Designing a minibinder against a GST C-terminal domain-containing protein

The target was a GST C-terminal domain-containing protein from Alphaproteobacteria.

Target sequence: MNNGVYRAGFATTQQAYEDAFDQLFDALDTLEARLGRSRYLLGDRVTEADWRLFTTLVRFDAVYHGHFKTNLHRIEDYPNLSNYVRDLYQVAGVAETVSLWHIKQHYYVSQRTINPTQIVPKGGEPDFARAHDRDHVTLRAAG

Starting binder sequence: GDDDFFSEEYRFWLKIAQANAKAYLEHGDEGRELFEIILDLIKAFFAVLGSDEDFAELKEEVEEFIKENQ

Predicted complex (target, then binder):
């Protein structure tokens, strides 16, 4: 049981947070570049890796950005990542599985240690249904 | 109420890591590179949550998963 990982005073926690913040956005920058060269993570066909990353990316702007203070960029600020999310969202049957309302309720209402007021932010909800440009990624990579 | 927040996040990220480990096993060097990027992302999320020990445990579970599926 590791409930004590909330360690030492804010100064120590602050440095650990800032290091993790930098590492997270370095990883997102790397994924952004990869998706500029490849429609999906492993090439031109979707795999389970894409669907698992998708579950994280759909939560990011609505929850992680505000709730976990990972606020340097939204996914919407990344051209390739944001279009990649919309591409996957628009696969038949997928939109029905995504509820930003339920996702935000789960995190902001249920996690009272992080959000004791239980206030759910009104914003942070991208329009996943708007057009994307992913059909042409292979042409861009070839050029 | 809900289950322990860290238990729910642990299981969520474990599933992500296992799917990417499977991609690693199926796609050689390119799969390995992706898997390492995803592990770095997961490590960063656990670090933001103050749970570096939970990431170490997750990594051990994923390594066992890889051995079992080779």
């Amino acid at each position: 049981m590791n409930n004590g990982v909330y360690r030492a005073g804010f100064a120590t926690t602050q440095q650990a947070y800032e290091d993790a913040f930098d590492q997270l956005f370095d990883a997102l920058d790397t994924l952004e570049a990869r998706l500029g060269r490849s429609r999906y993570l492993l090439g031109d066909r979707v795999t389970e890796a894409d669907w698992r990353l998708f579950t994280t990316l759909v939560r990011f702007d609505a929850v992680y950005h505000g709730h976990f203070k990972t606020n340097l960029h939204r996914i919407e600020d990344y051209p390739n990542l944001s279009n990649y999310v919309r591409d996957l969202y628009q696969v038949a049957g997928v939109a029905e599985t995504v509820s930003l309302w339920h996702i935000k309720q789960h995190y902001y209402v249920s996690q009272r240690t992080i959000n004791p007021t239980q206030i759910v932010p009104k914003g942070g909800e991208p329009d996943f249904a708007r057009a994307h440009d992913r059909d042409h990624v292979t042409l861009r990579a070839a050029g | 109420g809900d289950d322990d927040f860290f238990s729910e996040e642990y299981r969520f990220w474990l599933k992500i890591a296992q799917a990417n480990a499977k991609a690693y096993l199926e796609h050689g060097d390119e799969g390995r590179e992706l898997f390492e990027i995803i592990l770095d992302l997961i490590k960063a999320f656990f670090a933001v949550l103050g749970s570096d020990e939970d990431f170490a445990e997750l990594k051990e579970e994923v390594e066992e998963f890889i051995k079992e599926n080779q």

All structures and binding effects here were computed, and would need experiments to confirm them.

The first step changed binder glutamate 33 to leucine, leucine 34 to histidine and glutamate 53 to arginine, and was predicted to weaken binding. Binder Leu34, on the second helix, had rested against target Arg34, Leu41 and Leu42, while both glutamates only grazed the target. The variant could not be placed reliably. A polar histidine may have suited the target's leucines poorly, but the replacements were not separated. The starting design remained the baseline.

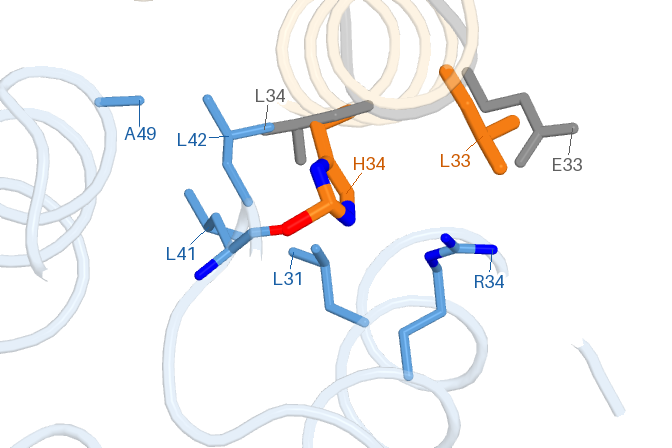
Leucine 34 to histidine and glutamate 33 to leucine near target Arg34, Leu41 and Leu42, with old side chains gray, new ones orange and target residues blue. Throughout, dashed lines are the polar contacts of just the one model drawn; the description keeps to bonds found in a majority of the models.

When binder leucine 41 was changed to threonine and alanine 44 to leucine, predicted binding went down. Binder Leu41 had lain against target Leu24, Ala27 and Leu28, and binder Ala44 against target Gln23 and Leu24. No dependable complex emerged. Threonine may have left a hydrophobic patch underfilled, or leucine may have crowded a close approach between helices. Neither was kept.

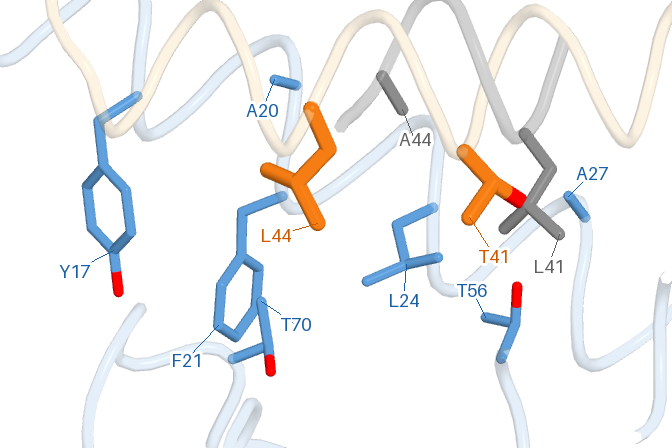
Leucine 41 to threonine and alanine 44 to leucine, with target Ala20, Leu24 and Ala27.

The variant with isoleucine 37 to threonine and leucine 49 to methionine was predicted to outperform the baseline, and replaced it. Binder Thr37 kept the isoleucine's contacts with target Thr30 and Leu31 and added Ala27. Binder Met49 still met target Phe68 and also reached Gly9. The smaller threonine or the longer, more flexible methionine could have improved the fit, and neither could be credited alone.

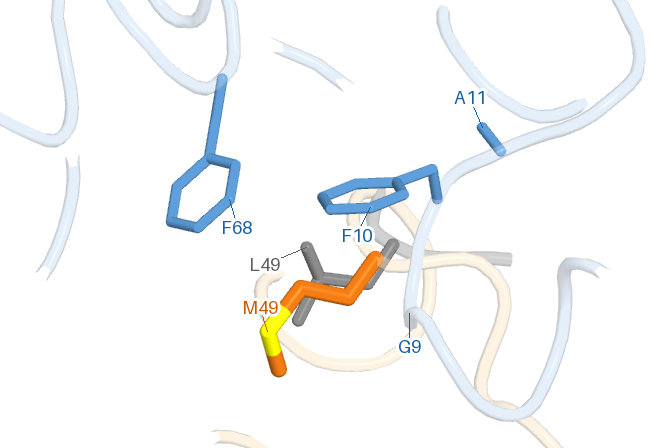
Leucine 49 to methionine, with target Gly9, Phe10, Ala11 and Phe68.

Changing binder valine 48 to leucine greatly strengthened predicted binding. The valine, on the second helix, had touched target Ala20 and Phe68 and made a backbone hydrogen bond with Ala11. Leucine gave up that bond but extended the packing to target Tyr17 and Thr70, and a hydrogen bond involving backbone appeared between binder Asp40 and target Gln23. Leucine's longer reach probably filled this partly aromatic pocket better. It was carried forward.

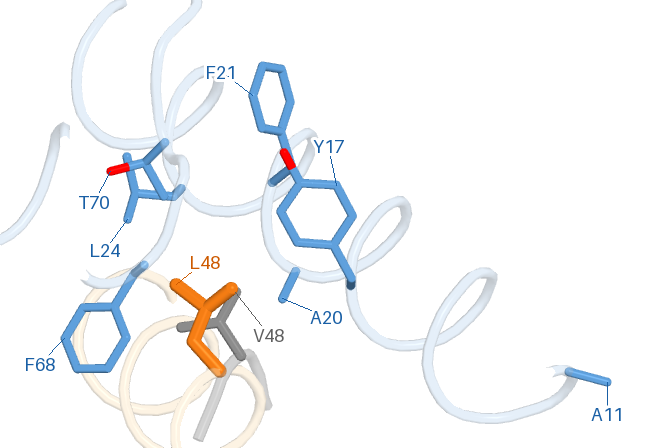
Valine 48 to leucine, with target Tyr17, Ala20, Phe68 and Thr70.

With binder glutamate 30 changed to glutamine and alanine 44 to leucine, computed binding fell sharply, and the baseline stood. Binder Glu30 had formed a salt bridge with target Arg34, which neutral glutamine could not reproduce, and binder Ala44 had nestled against target Ala20, Gln23 and Leu24. The variant's position on the target was uncertain. Leucine at binder position 44 had now featured in two setbacks, suggesting limited room there, although it had company both times.

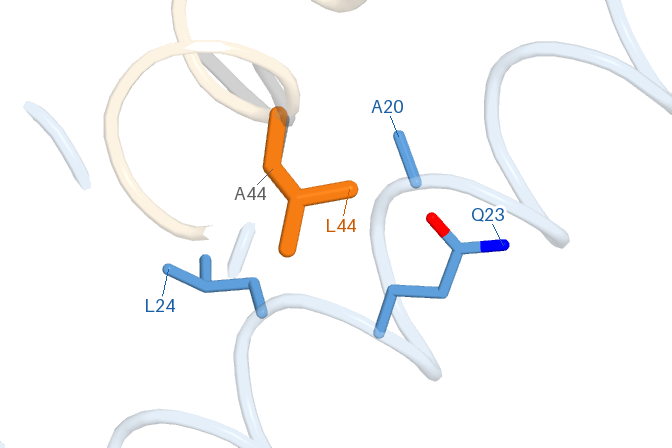
Alanine 44 to leucine, with target Ala20, Gln23 and Leu24.

The leucine 48 to isoleucine variant underperformed the baseline in predicted binding. Binder Ile48 behaved much as valine had, touching target Ala20 and Phe68 and restoring the backbone bond with Ala11, but missing Tyr17 and Thr70. Binder Ala44 also lost target Ala20, and binder Phe45 lost target Thr56. Isoleucine and valine both branch next to the backbone, so leucine's advantage seemed to lie in its shape. Leucine stayed.

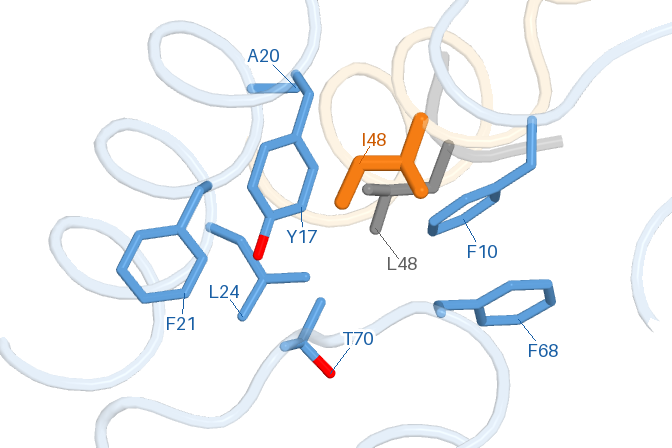
Leucine 48 to isoleucine, with target Tyr17, Ala20, Phe68 and Thr70.

Changing binder threonine 37 to tyrosine was predicted to weaken binding severely. The threonine had fitted against target Ala27, Thr30 and Leu31, along one face of a helix, and the variant had no trustworthy bound arrangement. Since both isoleucine and threonine had been accommodated, the aromatic ring was probably too large for the gap. Threonine was retained.

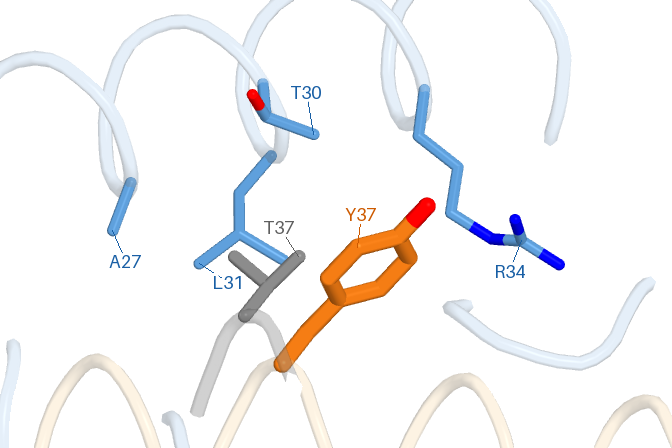
Threonine 37 to tyrosine, with target Ala27, Thr30, Leu31 and Arg34.

When binder aspartate 2 was changed to serine, predicted binding stayed about level. The aspartate, at the start of the first helix, had only brushed target Ser110 through Thr113, and serine made no lasting contact. A salt bridge appeared between binder Glu9 and target Arg59 without evident net benefit. There had apparently been little to lose, and the baseline kept its aspartate.

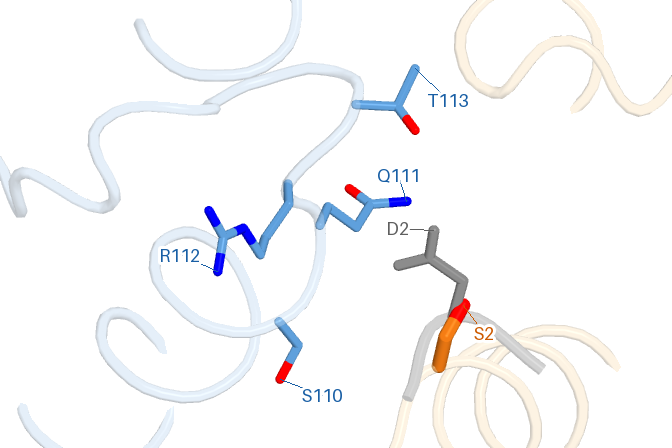
Aspartate 2 to serine, with target Ser110, Gln111, Arg112 and Thr113.

A variant combining glutamate 9 to threonine, histidine 27 to lysine and aspartate 40 to threonine was expected to bind less well than the baseline, and was dropped. The binder sat differently on the target. Its Glu9 had packed against and hydrogen bonded to target Tyr107, whereas its Thr9 did so with target Arg52. Binder Lys27 lost the histidine's contact with target Leu42, and binder Thr40 merely skimmed target Thr30 in place of the bond to Gln23. With the whole binder shifted, no single replacement could be blamed.

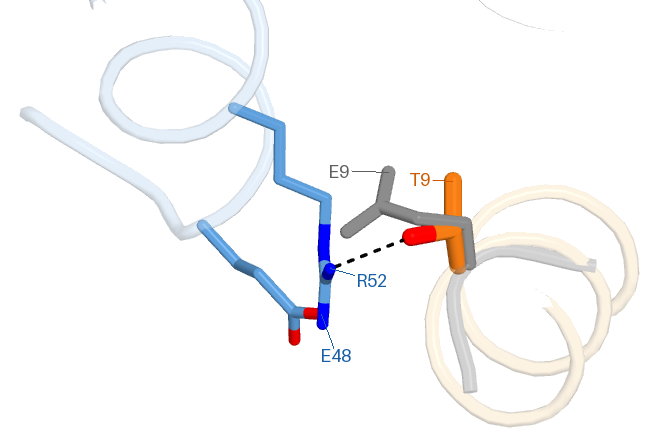
Glutamate 9 to threonine near target Glu48 and Arg52, with the old binder laid onto the new pose.

Changing binder glutamate 9 to aspartate, phenylalanine 12 to tryptophan and tryptophan 13 to isoleucine greatly weakened modelled binding. All lay on the first helix. The shorter Asp9 lost target Tyr107 and only grazed Gln111. Binder Trp12 kept target Thr55 but lost Arg59, and binder Ile13 no longer reached target Thr56. Binder Phe45 also came away from target Phe60. The original side chains seemed to match this surface better as a group, and all were retained.

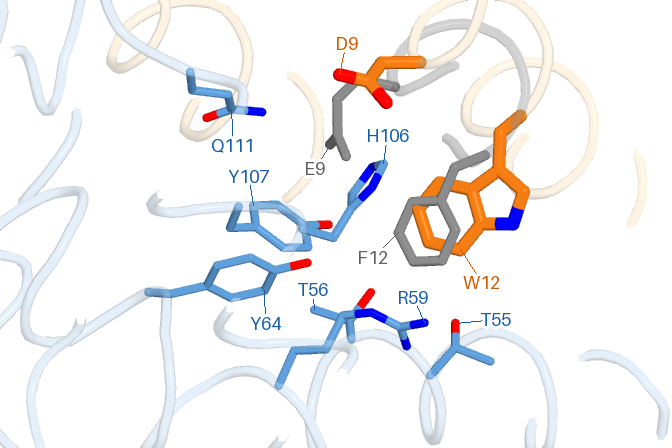
Phenylalanine 12 to tryptophan and glutamate 9 to aspartate, with target Thr55, Arg59, Tyr107 and Gln111.

When binder phenylalanine 45 was changed to leucine, predicted binding dropped. The ring had spanned target Leu24, Thr56, Phe60, Tyr64 and Phe68, of which leucine reached only Leu24 and Tyr64. This broad, aromatic pocket evidently favored a large flat ring over a smaller aliphatic group, so hydrophobicity alone did not appear sufficient. The baseline was unchanged.

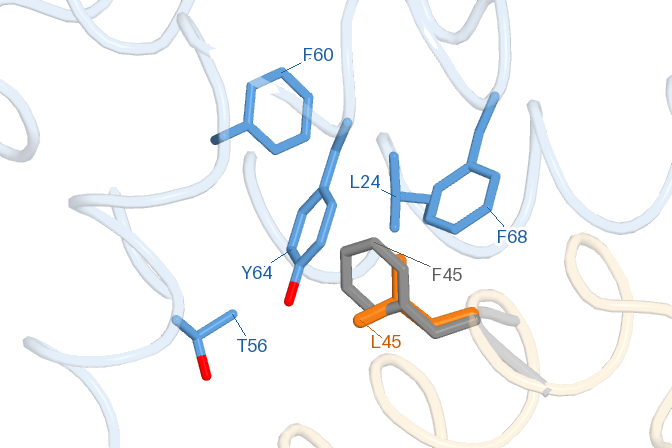
Phenylalanine 45 to leucine, with target Leu24, Thr56, Phe60, Tyr64 and Phe68.

The aspartate 40 to lysine variant surpassed the baseline in predicted binding and took its place. The aspartate had shared a backbone hydrogen bond with target Gln23. Binder Lys40 instead lay along target Gln23, Asp26 and Ala27 and formed a salt bridge with Asp26. Reversing the charge near that acidic residue probably helped, as may the packing offered by lysine's long carbon chain.

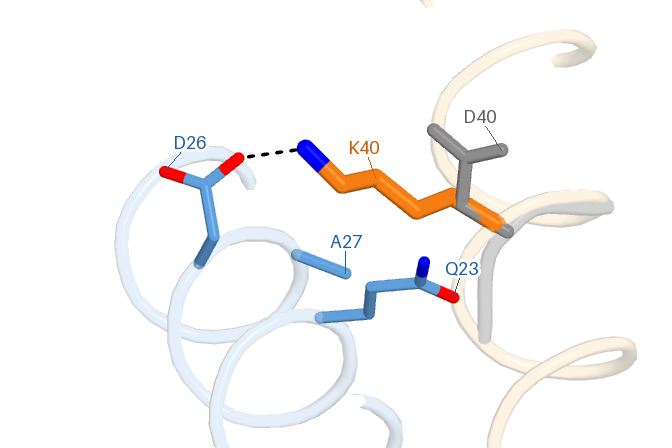
Aspartate 40 to lysine, with target Gln23, Asp26 and Ala27.

Together, binder aspartate 2 to glutamate, phenylalanine 6 to tyrosine and phenylalanine 45 to leucine weakened computed binding. Binder Glu2 hydrogen bonded to target Thr113 instead of the Arg112 backbone, and binder Tyr6 turned a glancing contact with target Gln111 into a hydrogen bond. However, binder Leu45 again missed target Thr56 and Phe60, binder Leu34 lost target Arg34, and binder Leu41 lost target Ala27 and Leu28. Removing the ring at position 45, already unfavorable alone, was the likeliest cause. None was kept.

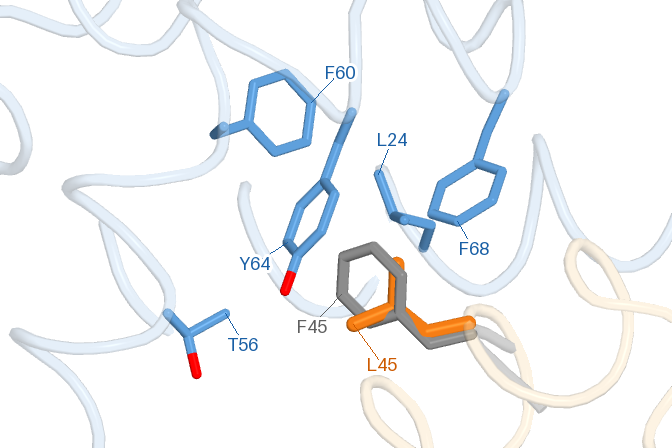
Phenylalanine 45 to leucine, shown among target Leu24, Thr56, Phe60, Tyr64 and Phe68.

With binder leucine 41 changed to glutamine, predicted binding fell steeply. The leucine had pressed against target Ala27 and Leu28 from the middle of the second helix, and the variant could not be positioned with confidence. Burying an amide against nonpolar side chains was probably costly, which also fitted the earlier setback involving threonine here. The baseline kept leucine.

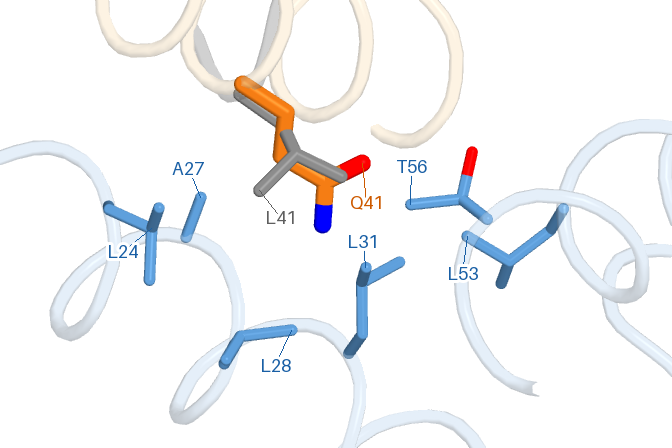
Leucine 41 to glutamine near target Leu24, Ala27 and Leu28, with the variant laid onto the earlier design's pose.

The variant with aspartate 2 to glutamate, isoleucine 16 to glutamine and glutamate 30 to aspartate was predicted to outperform the baseline, and all three were carried forward. Binder Glu2 hydrogen bonded to the backbone of target Thr113 as well as Arg112. Binder Gln16 kept the isoleucine's packing against target Arg52 and added hydrogen bonds to Thr56 and the Leu53 backbone. Binder Asp30 preserved the salt bridge to target Arg34 but not the backbone bond. Elsewhere, binder Trp13 gained target Tyr64, while binder Ala19 lost target Arg52. The added hydrogen bonds plausibly explained the gain, though each replacement's share was unresolved.

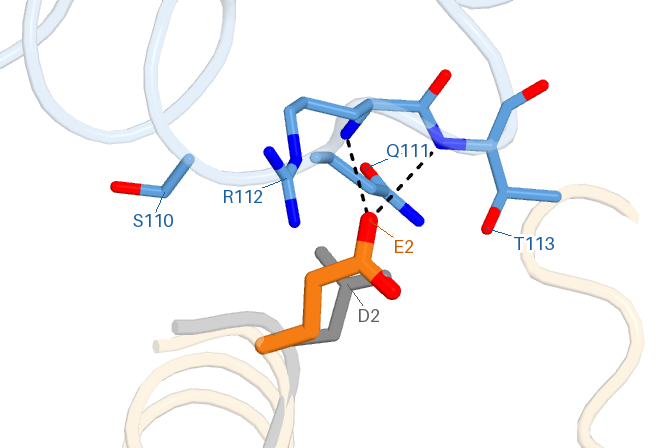
Aspartate 2 to glutamate, with target Ser110, Gln111, Arg112 and Thr113.

Changing binder histidine 27 to tyrosine left predicted binding essentially unchanged. Either ring, at the end of the first helix, leaned on target Leu42, so the two appeared to do the same job. A backbone hydrogen bond gained between binder Asp30 and target Arg34 brought no clear advantage, and histidine stayed.

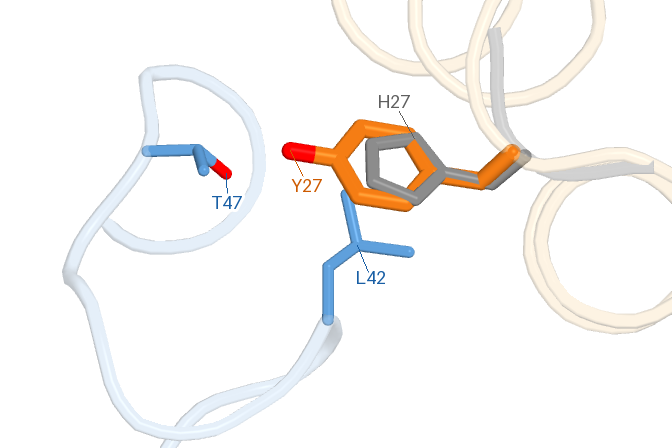
Histidine 27 to tyrosine, with target Leu42 and Thr47.

When binder phenylalanine 5 was changed to lysine and lysine 40 to leucine, expected binding went down a long way. Binder Phe5 had covered target His106, Tyr107, Ser110 and Gln111, and binder Lys40 had paired with target Asp26. No reliable complex was obtained. Loss of the aromatic packing, the salt bridge or both could have been responsible, and neither replacement was adopted.

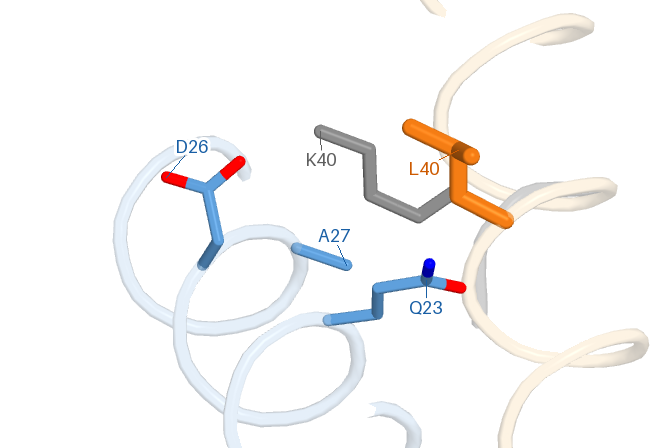
Lysine 40 to leucine near target Gln23, Asp26 and Ala27, with the variant laid onto the earlier design's pose.

The best design overall differed from the start by carrying Glu2, Gln16, Asp30, Thr37, Lys40, Leu48 and Met49. It was predicted to bind far better than the starting binder, and its interface was modelled with confidence.

Final binder sequence: GEDDFFSEEYRFWLKQAQANAKAYLEHGDDGRELFETILKLIKAFFALMGSDEDFAELKEEVEEFIKENQ

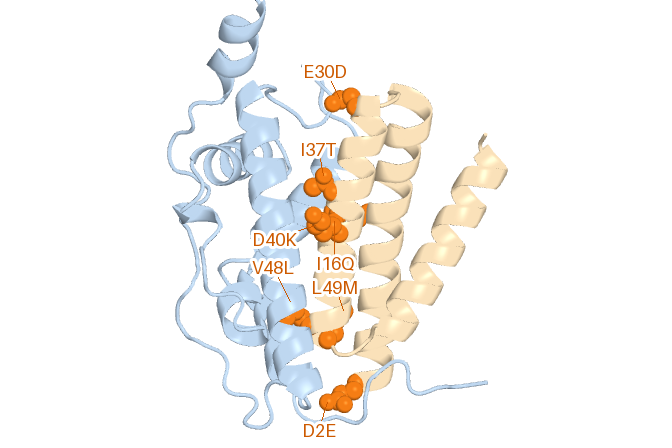
The whole final complex, with the target pale blue, the binder pale orange and side chains that differ from the start as orange spheres.

For this target, the predictions favored a closely fitted hydrophobic face on the binder's second helix. Its best-supported positions were Leu41 against target Ala27 and Leu28, Phe45 in the pocket around target Phe60 and Tyr64, and Leu48 reaching target Tyr17 and Thr70. Alongside them, the predictions favored a compact residue at binder position 37 and lysine at 40 opposite target Asp26. Combined replacements gave more tentative support to binder Leu34, Ala44 and an acidic residue at 30 facing target Arg34. The same caution applied to the first helix, where the favored design had aromatics at 5, 12 and 13, glutamates at 2 and 9, and a hydrogen-bonding glutamine at 16. The binder choices that the predictions most clearly advised against were a bulky ring at 37, a polar side chain at 41, a smaller aliphatic residue at 45, and branching next to the backbone at 48.